# Nanobody design against adenosylcobinamide kinase

The target is adenosylcobinamide kinase from Bacillaceae, possibly a single domain of it: MQLVIGGAFSGKRNVVKNRHPGKLAWISAYDGRAVTEWKSCWDENATLVLEGWEKWLEDAIIQENDDEAVRKTLRNHFHYLMKEEQMRGEEVVLVMLEMGRGIVPMDSHYRRVRDLSGWVAQDAASLAREVHYVWHGVSERMK

The starting nanobody, numbered sequentially along its chain: QVQLQESGGGLVQAGGSLRLSCAASGNVSSIIAMGWYRQAPGKEREFVAAILRDGSTNYADSVKGRFTISRDNAKNTVYLQMNSLKPEDTAVYYCASNDEQYWGQGTQVTVSS

In silico complex, binder last:
Amino acid sequence: MQLVIGGAFSGKRNVVKNRHPGKLAWISAYDGRAVTEWKSCWDENATLVLEGWEKWLEDAIIQENDDEAVRKTLRNHFHYLMKEEQMRGEEVVLVMLEMGRGIVPMDSHYRRVRDLSGWVAQDAASLAREVHYVWHGVSERMK
Amino acid sequence: QVQLQESGGGLVQAGGSLRLSCAASGNVSSIIAMGWYRQAPGKEREFVAAILRDGSTNYADSVKGRFTISRDNAKNTVYLQMNSLKPEDTAVYYCASNDEQYWGQGTQVTVSS
């Protein structure tokens, strides 16, 4: 499992496409798709790309007031994806927005999203085989 | 699917100001970030500014202190206020959403000396 993380408009999509030139099953929260759609949309011989985890996280915190429960649910999802990756012999790429840069939001909802996104990104980074940080259209391998 | 429409481009003298608008339509609830890029003739498209749903902003070094990005959530519109314009700011300005997932058609900005 690989993690691609960087700020908004850092070039994360291009980094993924350049590193994974083969067939892609691209599932994006930015298209209004649910994170669970990979179960039916992951084609044979395709790299799975899951983009927009901060949007899926934002959707989850609307339904759950316990931040630790949200974090655990997403961490369990990462474990499930790692098992599916091994079983299929294909790769999973997680694409995450780095939200911890800049001014802390005044809105408590966006503070929850920011803080949880940071913790979920740490969990993904600990589980991923490779971590790529993206800025200014280039990437650096961090793990 | 999201559609982006830029407006507000034009001809302006050096030292002048111009305000660009980008109106979003379609699946606007999925928009986490909107931003501006520009492309001068014969050059690569370069990042200008971005604004996230949480209100945080980011700017290219070449425009910091001169350009301000803002948004009106009720109108699903993002603005780029460009002050102290220079001839090197001459370009087609493009609106983009969600890490360049969607693009507008562009609006021309020409800064004369």

Every structure and binding outcome here is a prediction, with no measured affinity behind it.

1. The starting nanobody is the first parent, the running best against which edits are judged. Its S97, in CDR3, only grazes target F9. What does S to D at position 97 do? It brings a predicted loss, with no reliable binding pose. A charge may be hard to accommodate beside the nonpolar ring of F9.

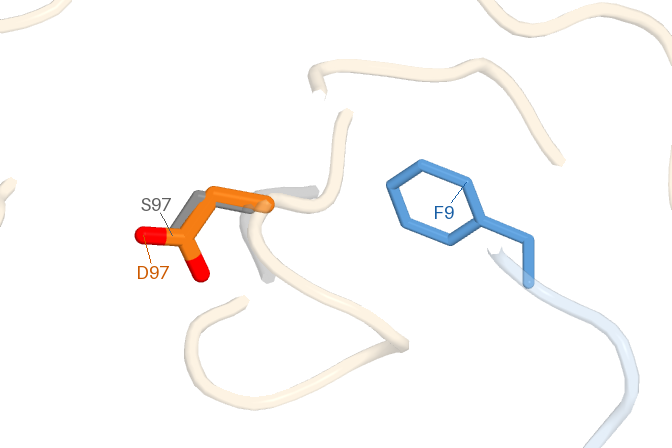
S to D at binder position 97 near target F9, with the old side chain gray, the new one orange and target residues blue. Throughout, dashed lines are the polar contacts of just the one model drawn; only those that persist from model to model count as bonds in the text.

2. Binder S30 and A33, in CDR1, rest on target Y30 and F9 respectively, and S30 also hydrogen-bonds to the Y30 backbone. In CDR2, R53 forms a salt bridge with target E58 and lies against Y110. In CDR3, Q101 meets target R13 and Y30 and hydrogen-bonds to D31. How does a design fare with S to I at position 30, A to S at 33, R to K at 53 and Q to D at 101? It scores below the parent and has no dependable pose. An acid facing target D31 could be repelled, but no single edit can be blamed.

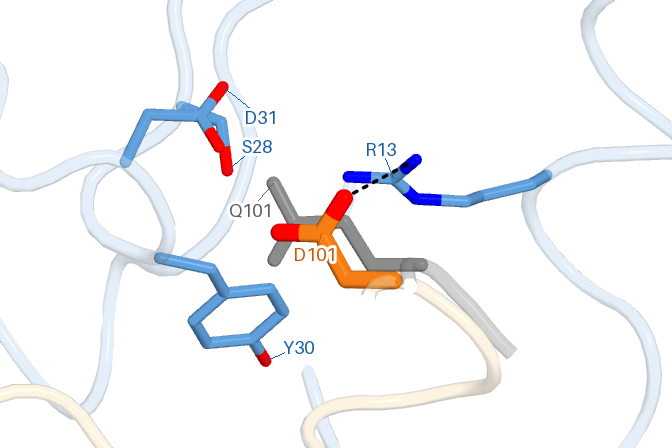
Q to D at binder position 101, with target R13, S28, Y30 and D31.

3. Binder G35, at the end of CDR1, makes faint contact with target F9. What follows from G to R at position 35? The predicted loss is large, and the model cannot place the binder with confidence. Having no side chain, glycine probably leaves room for F9 that arginine would fill.

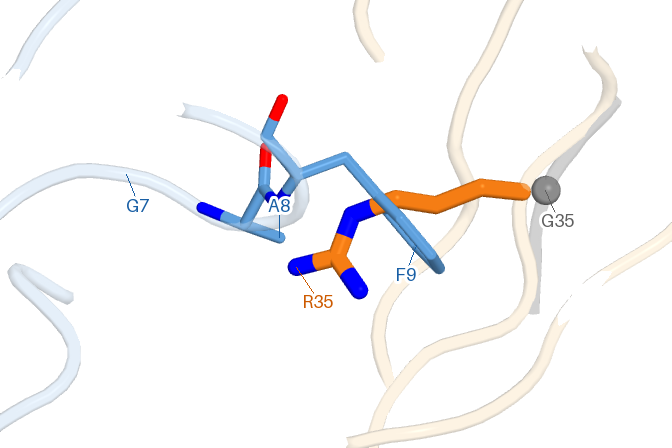
G to R at binder position 35, overlaid on the parent's pose, with target G7, A8 and F9.

4. In CDR2, binder D54 sits against target P105 and Y110. How does S to replace it, D to S at position 54, affect the design? By the model it is far less likely to bind, and no clear pose emerges. Serine's shorter reach or lack of charge may matter, though the parent's contacts do not explain so large a drop.

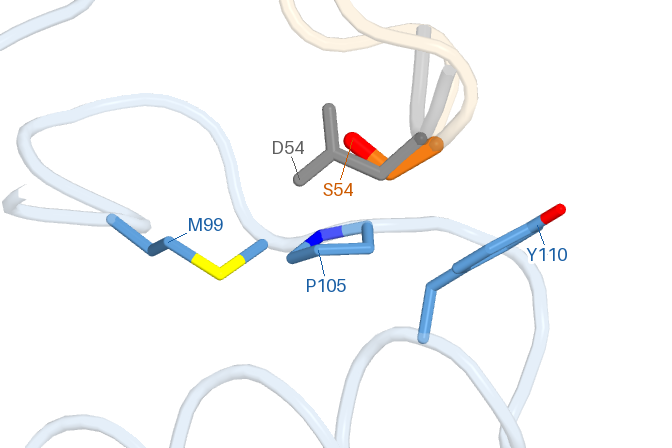
D to S at binder position 54, with target M99, P105 and Y110.

5. Binder S30 touches target Y30 and hydrogen-bonds to its backbone. What does S to I at position 30 do alone? The design scores level with the parent and is not kept. Isoleucine gives up the hydrogen bond but lies against target Y30 and D31. Binder Y102 now bonds to the Y30 backbone and I32 reaches target E54, which may compensate.

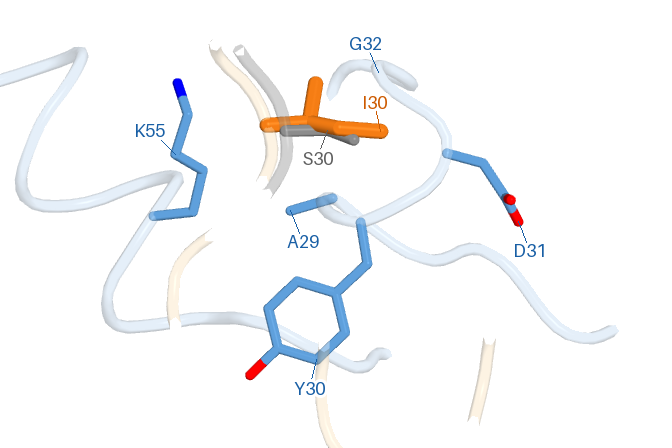
S to I at binder position 30, with target A29, Y30, D31, G32 and K55.

6. Binder N98, in CDR3, leans on target Y30. Where does N to T at position 98 leave the design? It scores below the parent, without a trustworthy pose. Threonine branches close to the backbone and may crowd this spot or restrict the loop.

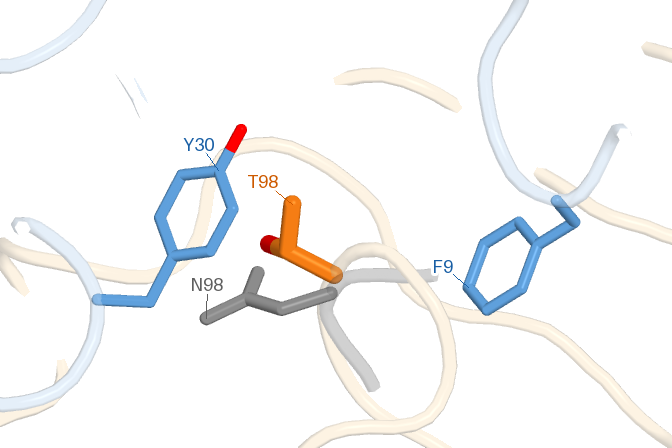
N to T at binder position 98, with target F9 and Y30.

7. The methyl group of binder A33 meets target F9. What comes of A to M at position 33? This is a predicted gain, and the design becomes the parent. Methionine keeps F9 and extends to target A8 and L97. Its flexible, nonpolar chain probably fills hydrophobic space that alanine cannot reach.

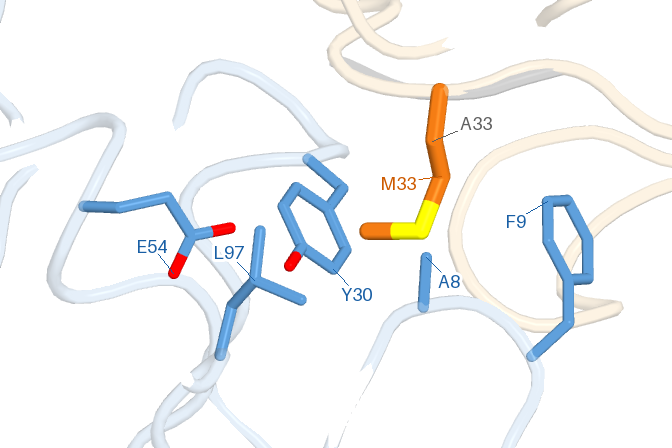
A to M at binder position 33, with target A8, F9, Y30, E54 and L97.

8. Next along CDR1, binder M34 just brushes target F9. How does M to R at position 34 compare? The model makes it less likely to bind. Arginine has the same marginal contact, so the interface offers no explanation. This position usually points into a nanobody's core, where a charge could unsettle the loop's support.

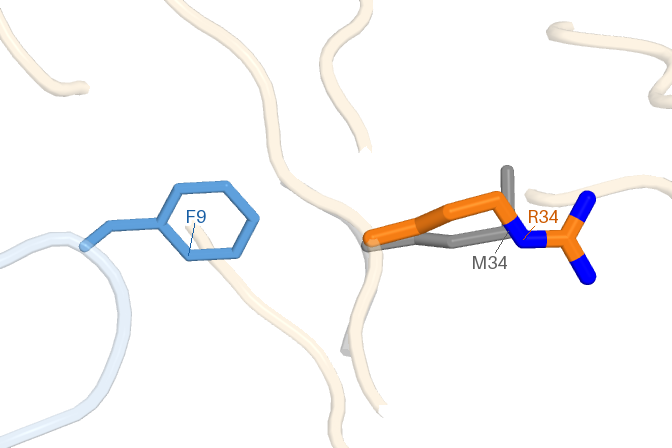
M to R at binder position 34, with target F9.

9. Binder G35 is still in slight contact with target F9. What about G to Y at position 35? The design scores far below the parent and finds no convincing pose. An aromatic ring fares as poorly as arginine did, suggesting that bulk is the problem.

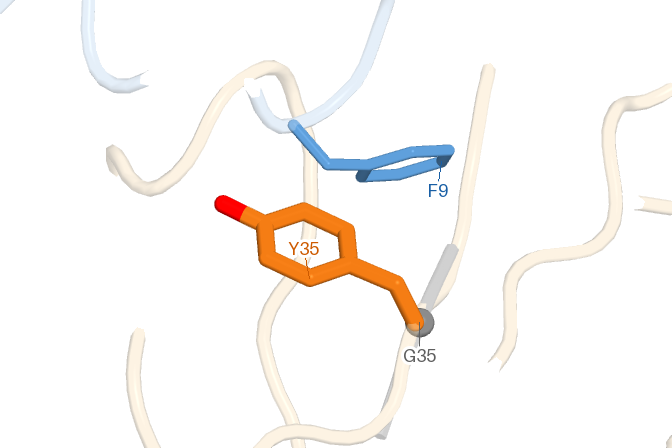
G to Y at binder position 35, with target F9.

10. Binder N98 still rests on target Y30. What is the effect of N to G at position 98? The design is more likely to bind, by the model, and takes over as parent. Glycine only skims target R13, Y30 and E51, but other binder residues adjust: M33 gains target Y30, A96 gains F9, and L52 trades A8 for L97. Extra room or backbone freedom may let the surfaces settle together, which also fits the loss with threonine.

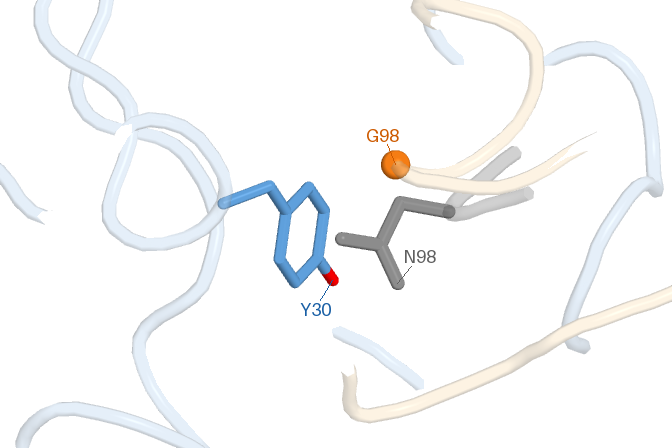
N to G at binder position 98, with target Y30.

11. Binder M34 has only its glancing contact with target F9. How does M to T at position 34 turn out? A large predicted loss follows, and the pose becomes uncertain. So little contact cannot account for this. In this parent, methionine may provide internal packing that neither threonine nor arginine replaces.

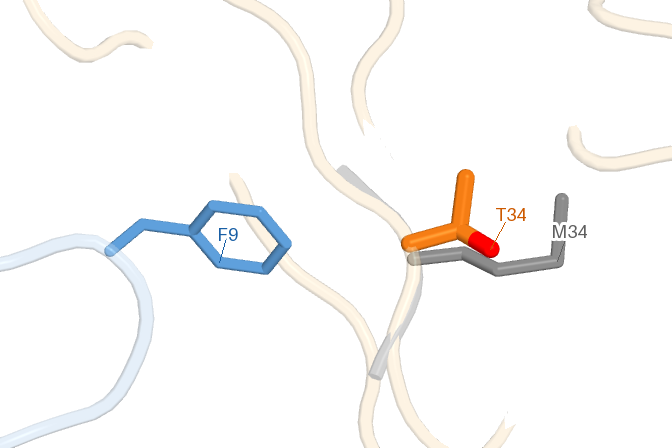
M to T at binder position 34, with target F9.

12. Binder D54 lies against target P105 and Y110. What happens with D to E at position 54? Predicted binding is about unchanged, and the parent stays. Glutamate holds Y110 but lets go of P105. Set beside the serine result, this suggests that the acidic group matters more than its exact reach, although no salt bridge is seen.

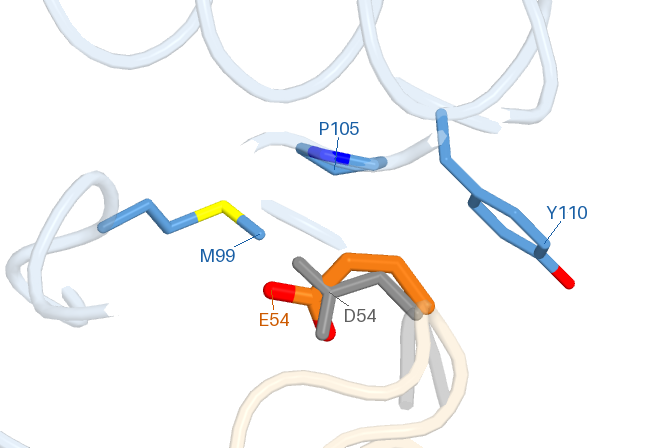
D to E at binder position 54, with target M99, P105 and Y110.

13. Binder I32 touches target Y30 and K55, M34 grazes F9, L52 rests on L97, and R53 pairs with E58 beside Y110. What results from I to F at position 32, M to T at 34, L to I at 52 and R to K at 53? The design scores above the parent and replaces it, carrying all four edits forward. F32 keeps target Y30 and K55 and adds E54, L97 and M99, while I52 covers A8 and L97. K53 retains E58 and Y110 despite nearing the like-charged target K55, and T34 still hardly meets F9. Binder D54 gains target M99, while A96 leaves F9 and D99 leaves Y30. Broader nonpolar packing may help, but the credit belongs to the set. Threonine 34, costly alone, is accommodated in this company.

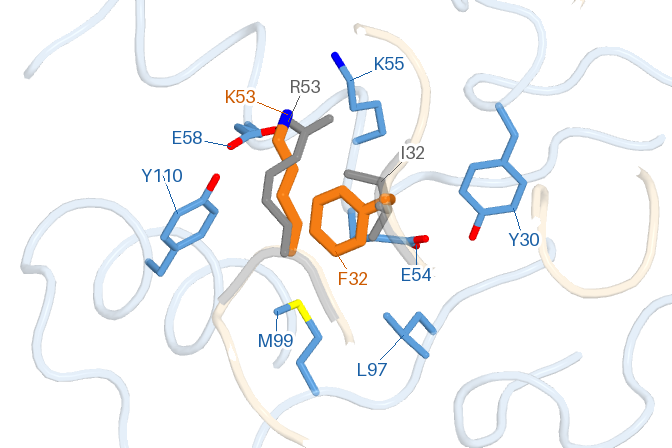
I to F at binder position 32 and R to K at 53, with target Y30, E54, K55, E58, L97, M99 and Y110.

14. Binder K53 forms a salt bridge with target E58, touches Y110 and lies near K55. What does the reversal, K to R at position 53, do? The design scores far below the parent. Arginine keeps those contacts and also presses against K55. Binder F32 loses target Y30 and E54, and the hydrogen bond to the Y30 backbone passes from S30 to S29. New contacts from binder E100 to target F9 and Q101 to S28 do not make up the difference. Arginine served in earlier parents, so its larger head probably fits poorly with the new neighbors, perhaps F32.

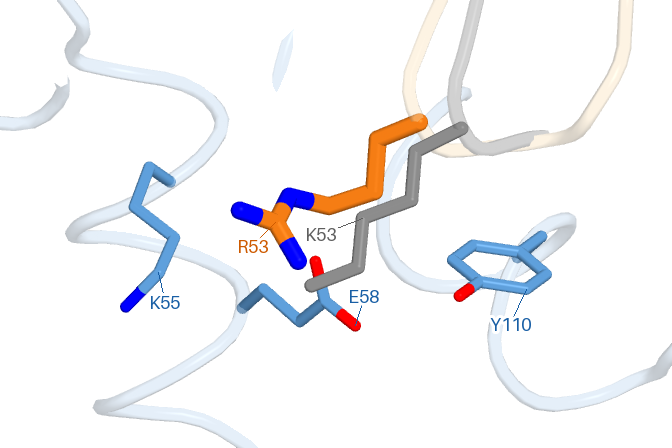
K to R at binder position 53, with target K55, E58 and Y110.

15. In CDR1, binder N27 skims target D31 and G32, and S30 bonds to the Y30 backbone. Binder D54 meets target M99, P105 and Y110, and Y102 in CDR3 hydrogen-bonds to D31. What is the outcome of N to Q at position 27, S to F at 30, D to N at 54 and Y to G at 102? By the model, binding is far less likely, and no pose is well supported. The edits remove hydrogen-bonding side chains at 30 and 102 and the acid at 54. Any of these could contribute, and their effects cannot be separated.

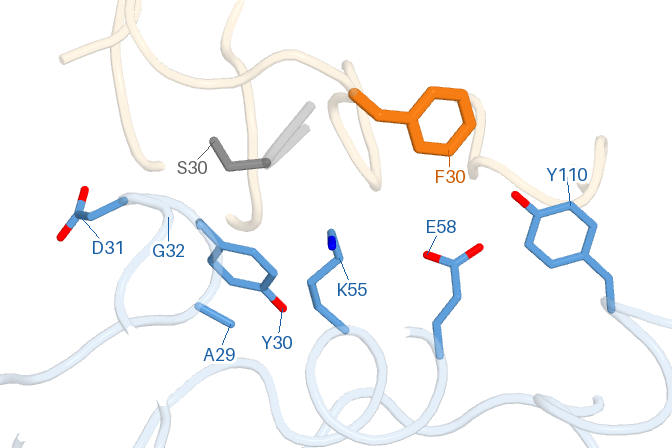
S to F at binder position 30, overlaid on the parent's pose, with target A29, Y30, D31, G32, K55, E58 and Y110.

16. Binder F32 spans target Y30, E54, K55, L97 and M99. S97 lightly touches target F9, G98 skims R13 and Y30, and Y102 bonds to D31. How does the design respond to F to Y at position 32, S to I at 97, G to W at 98 and Y to H at 102? It takes a large predicted loss. Y32 lets go of target Y30 and K55, I97 still only grazes F9, and H102 makes no lasting contact. W98 lies against target Y30, while binder S30 loses its hold there. Tryptophan may push Y30 away from CDR1, consistent with a preference for little bulk at 98, but no edit is isolated.

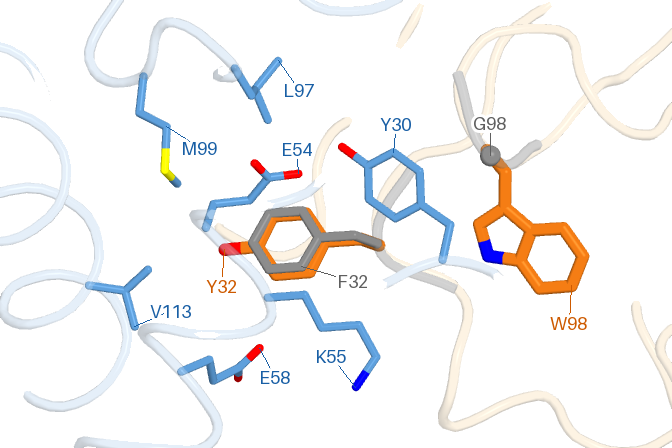
F to Y at binder position 32 and G to W at 98, with target Y30, E54, K55, E58, L97, M99 and V113.

17. Binder F32 again starts against target Y30, E54, K55, L97 and M99. What does F to M at position 32 do? The design scores about even with the parent, which is retained. Methionine keeps target Y30, E54 and K55 but not L97 or M99. Binder M33 also loses L97, and K53 packs less against E58 while moving away from K55. Eased repulsion may offset the lost packing, and a ring appears not to be essential.

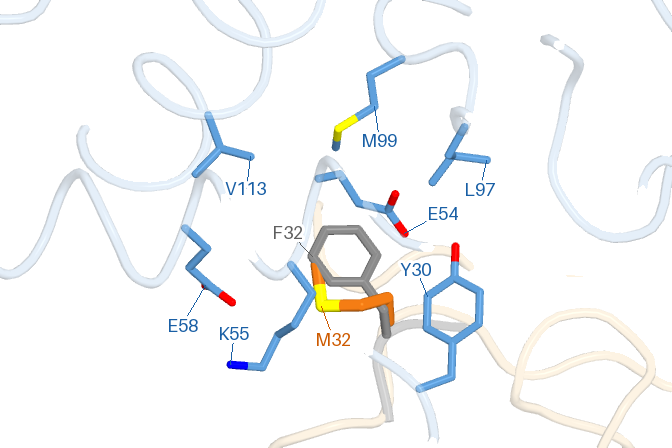
F to M at binder position 32, with target Y30, E54, K55, E58, L97, M99 and V113.

The best design overall is design 13, which scores far above the start and has a confidently modelled interface. It carries I to F at position 32, A to M at 33, M to T at 34, L to I at 52, R to K at 53 and N to G at 98.

Its sequence: QVQLQESGGGLVQAGGSLRLSCAASGNVSSIFMTGWYRQAPGKEREFVAAIIKDGSTNYADSVKGRFTISRDNAKNTVYLQMNSLKPEDTAVYYCASGDEQYWGQGTQVTVSS

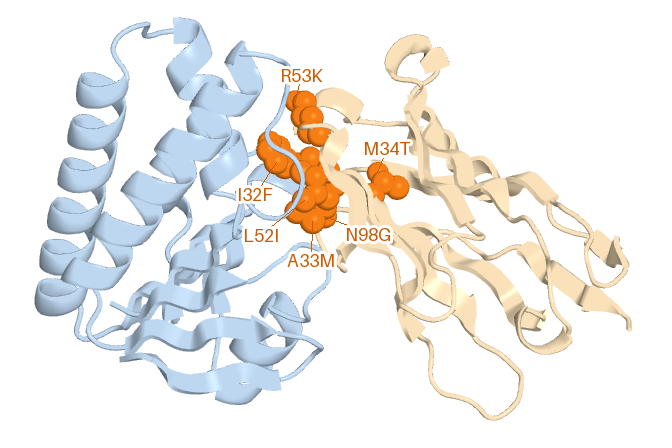
The final complex, with the target pale blue, the binder pale orange and side chains that differ from the start as orange spheres.

The predictions favor a nonpolar cradle for target F9, made of binder M33, Y37, F47 and A50, with glycine leaving room at 35. Binder M33 and I52 also cover target A8 and L97. Position 32 suits a sizeable hydrophobic side chain, phenylalanine or methionine, against target Y30, E54 and K55, and glycine is preferred at 98.

Around this core, the model favors lysine at binder position 53 to pair with target E58, at least in the final setting, and an acid at 54 beside target Y110. The best design also keeps binder D99 paired with target K12 and bonded to the F9 backbone, despite nearby E51, and Q101 and Y102 bonded to target D31. Those binder residues are not tested singly. Binder S30 bonds to the target Y30 backbone, though isoleucine is tolerated there in the starting design.

The predictions argue against bulk at binder position 35, threonine and probably larger residues at 98, aspartate at 97, serine at 54, and arginine at 53 among the final neighbors. Position 34 calls for care: it hardly meets the target, yet both lone edits there bring predicted losses.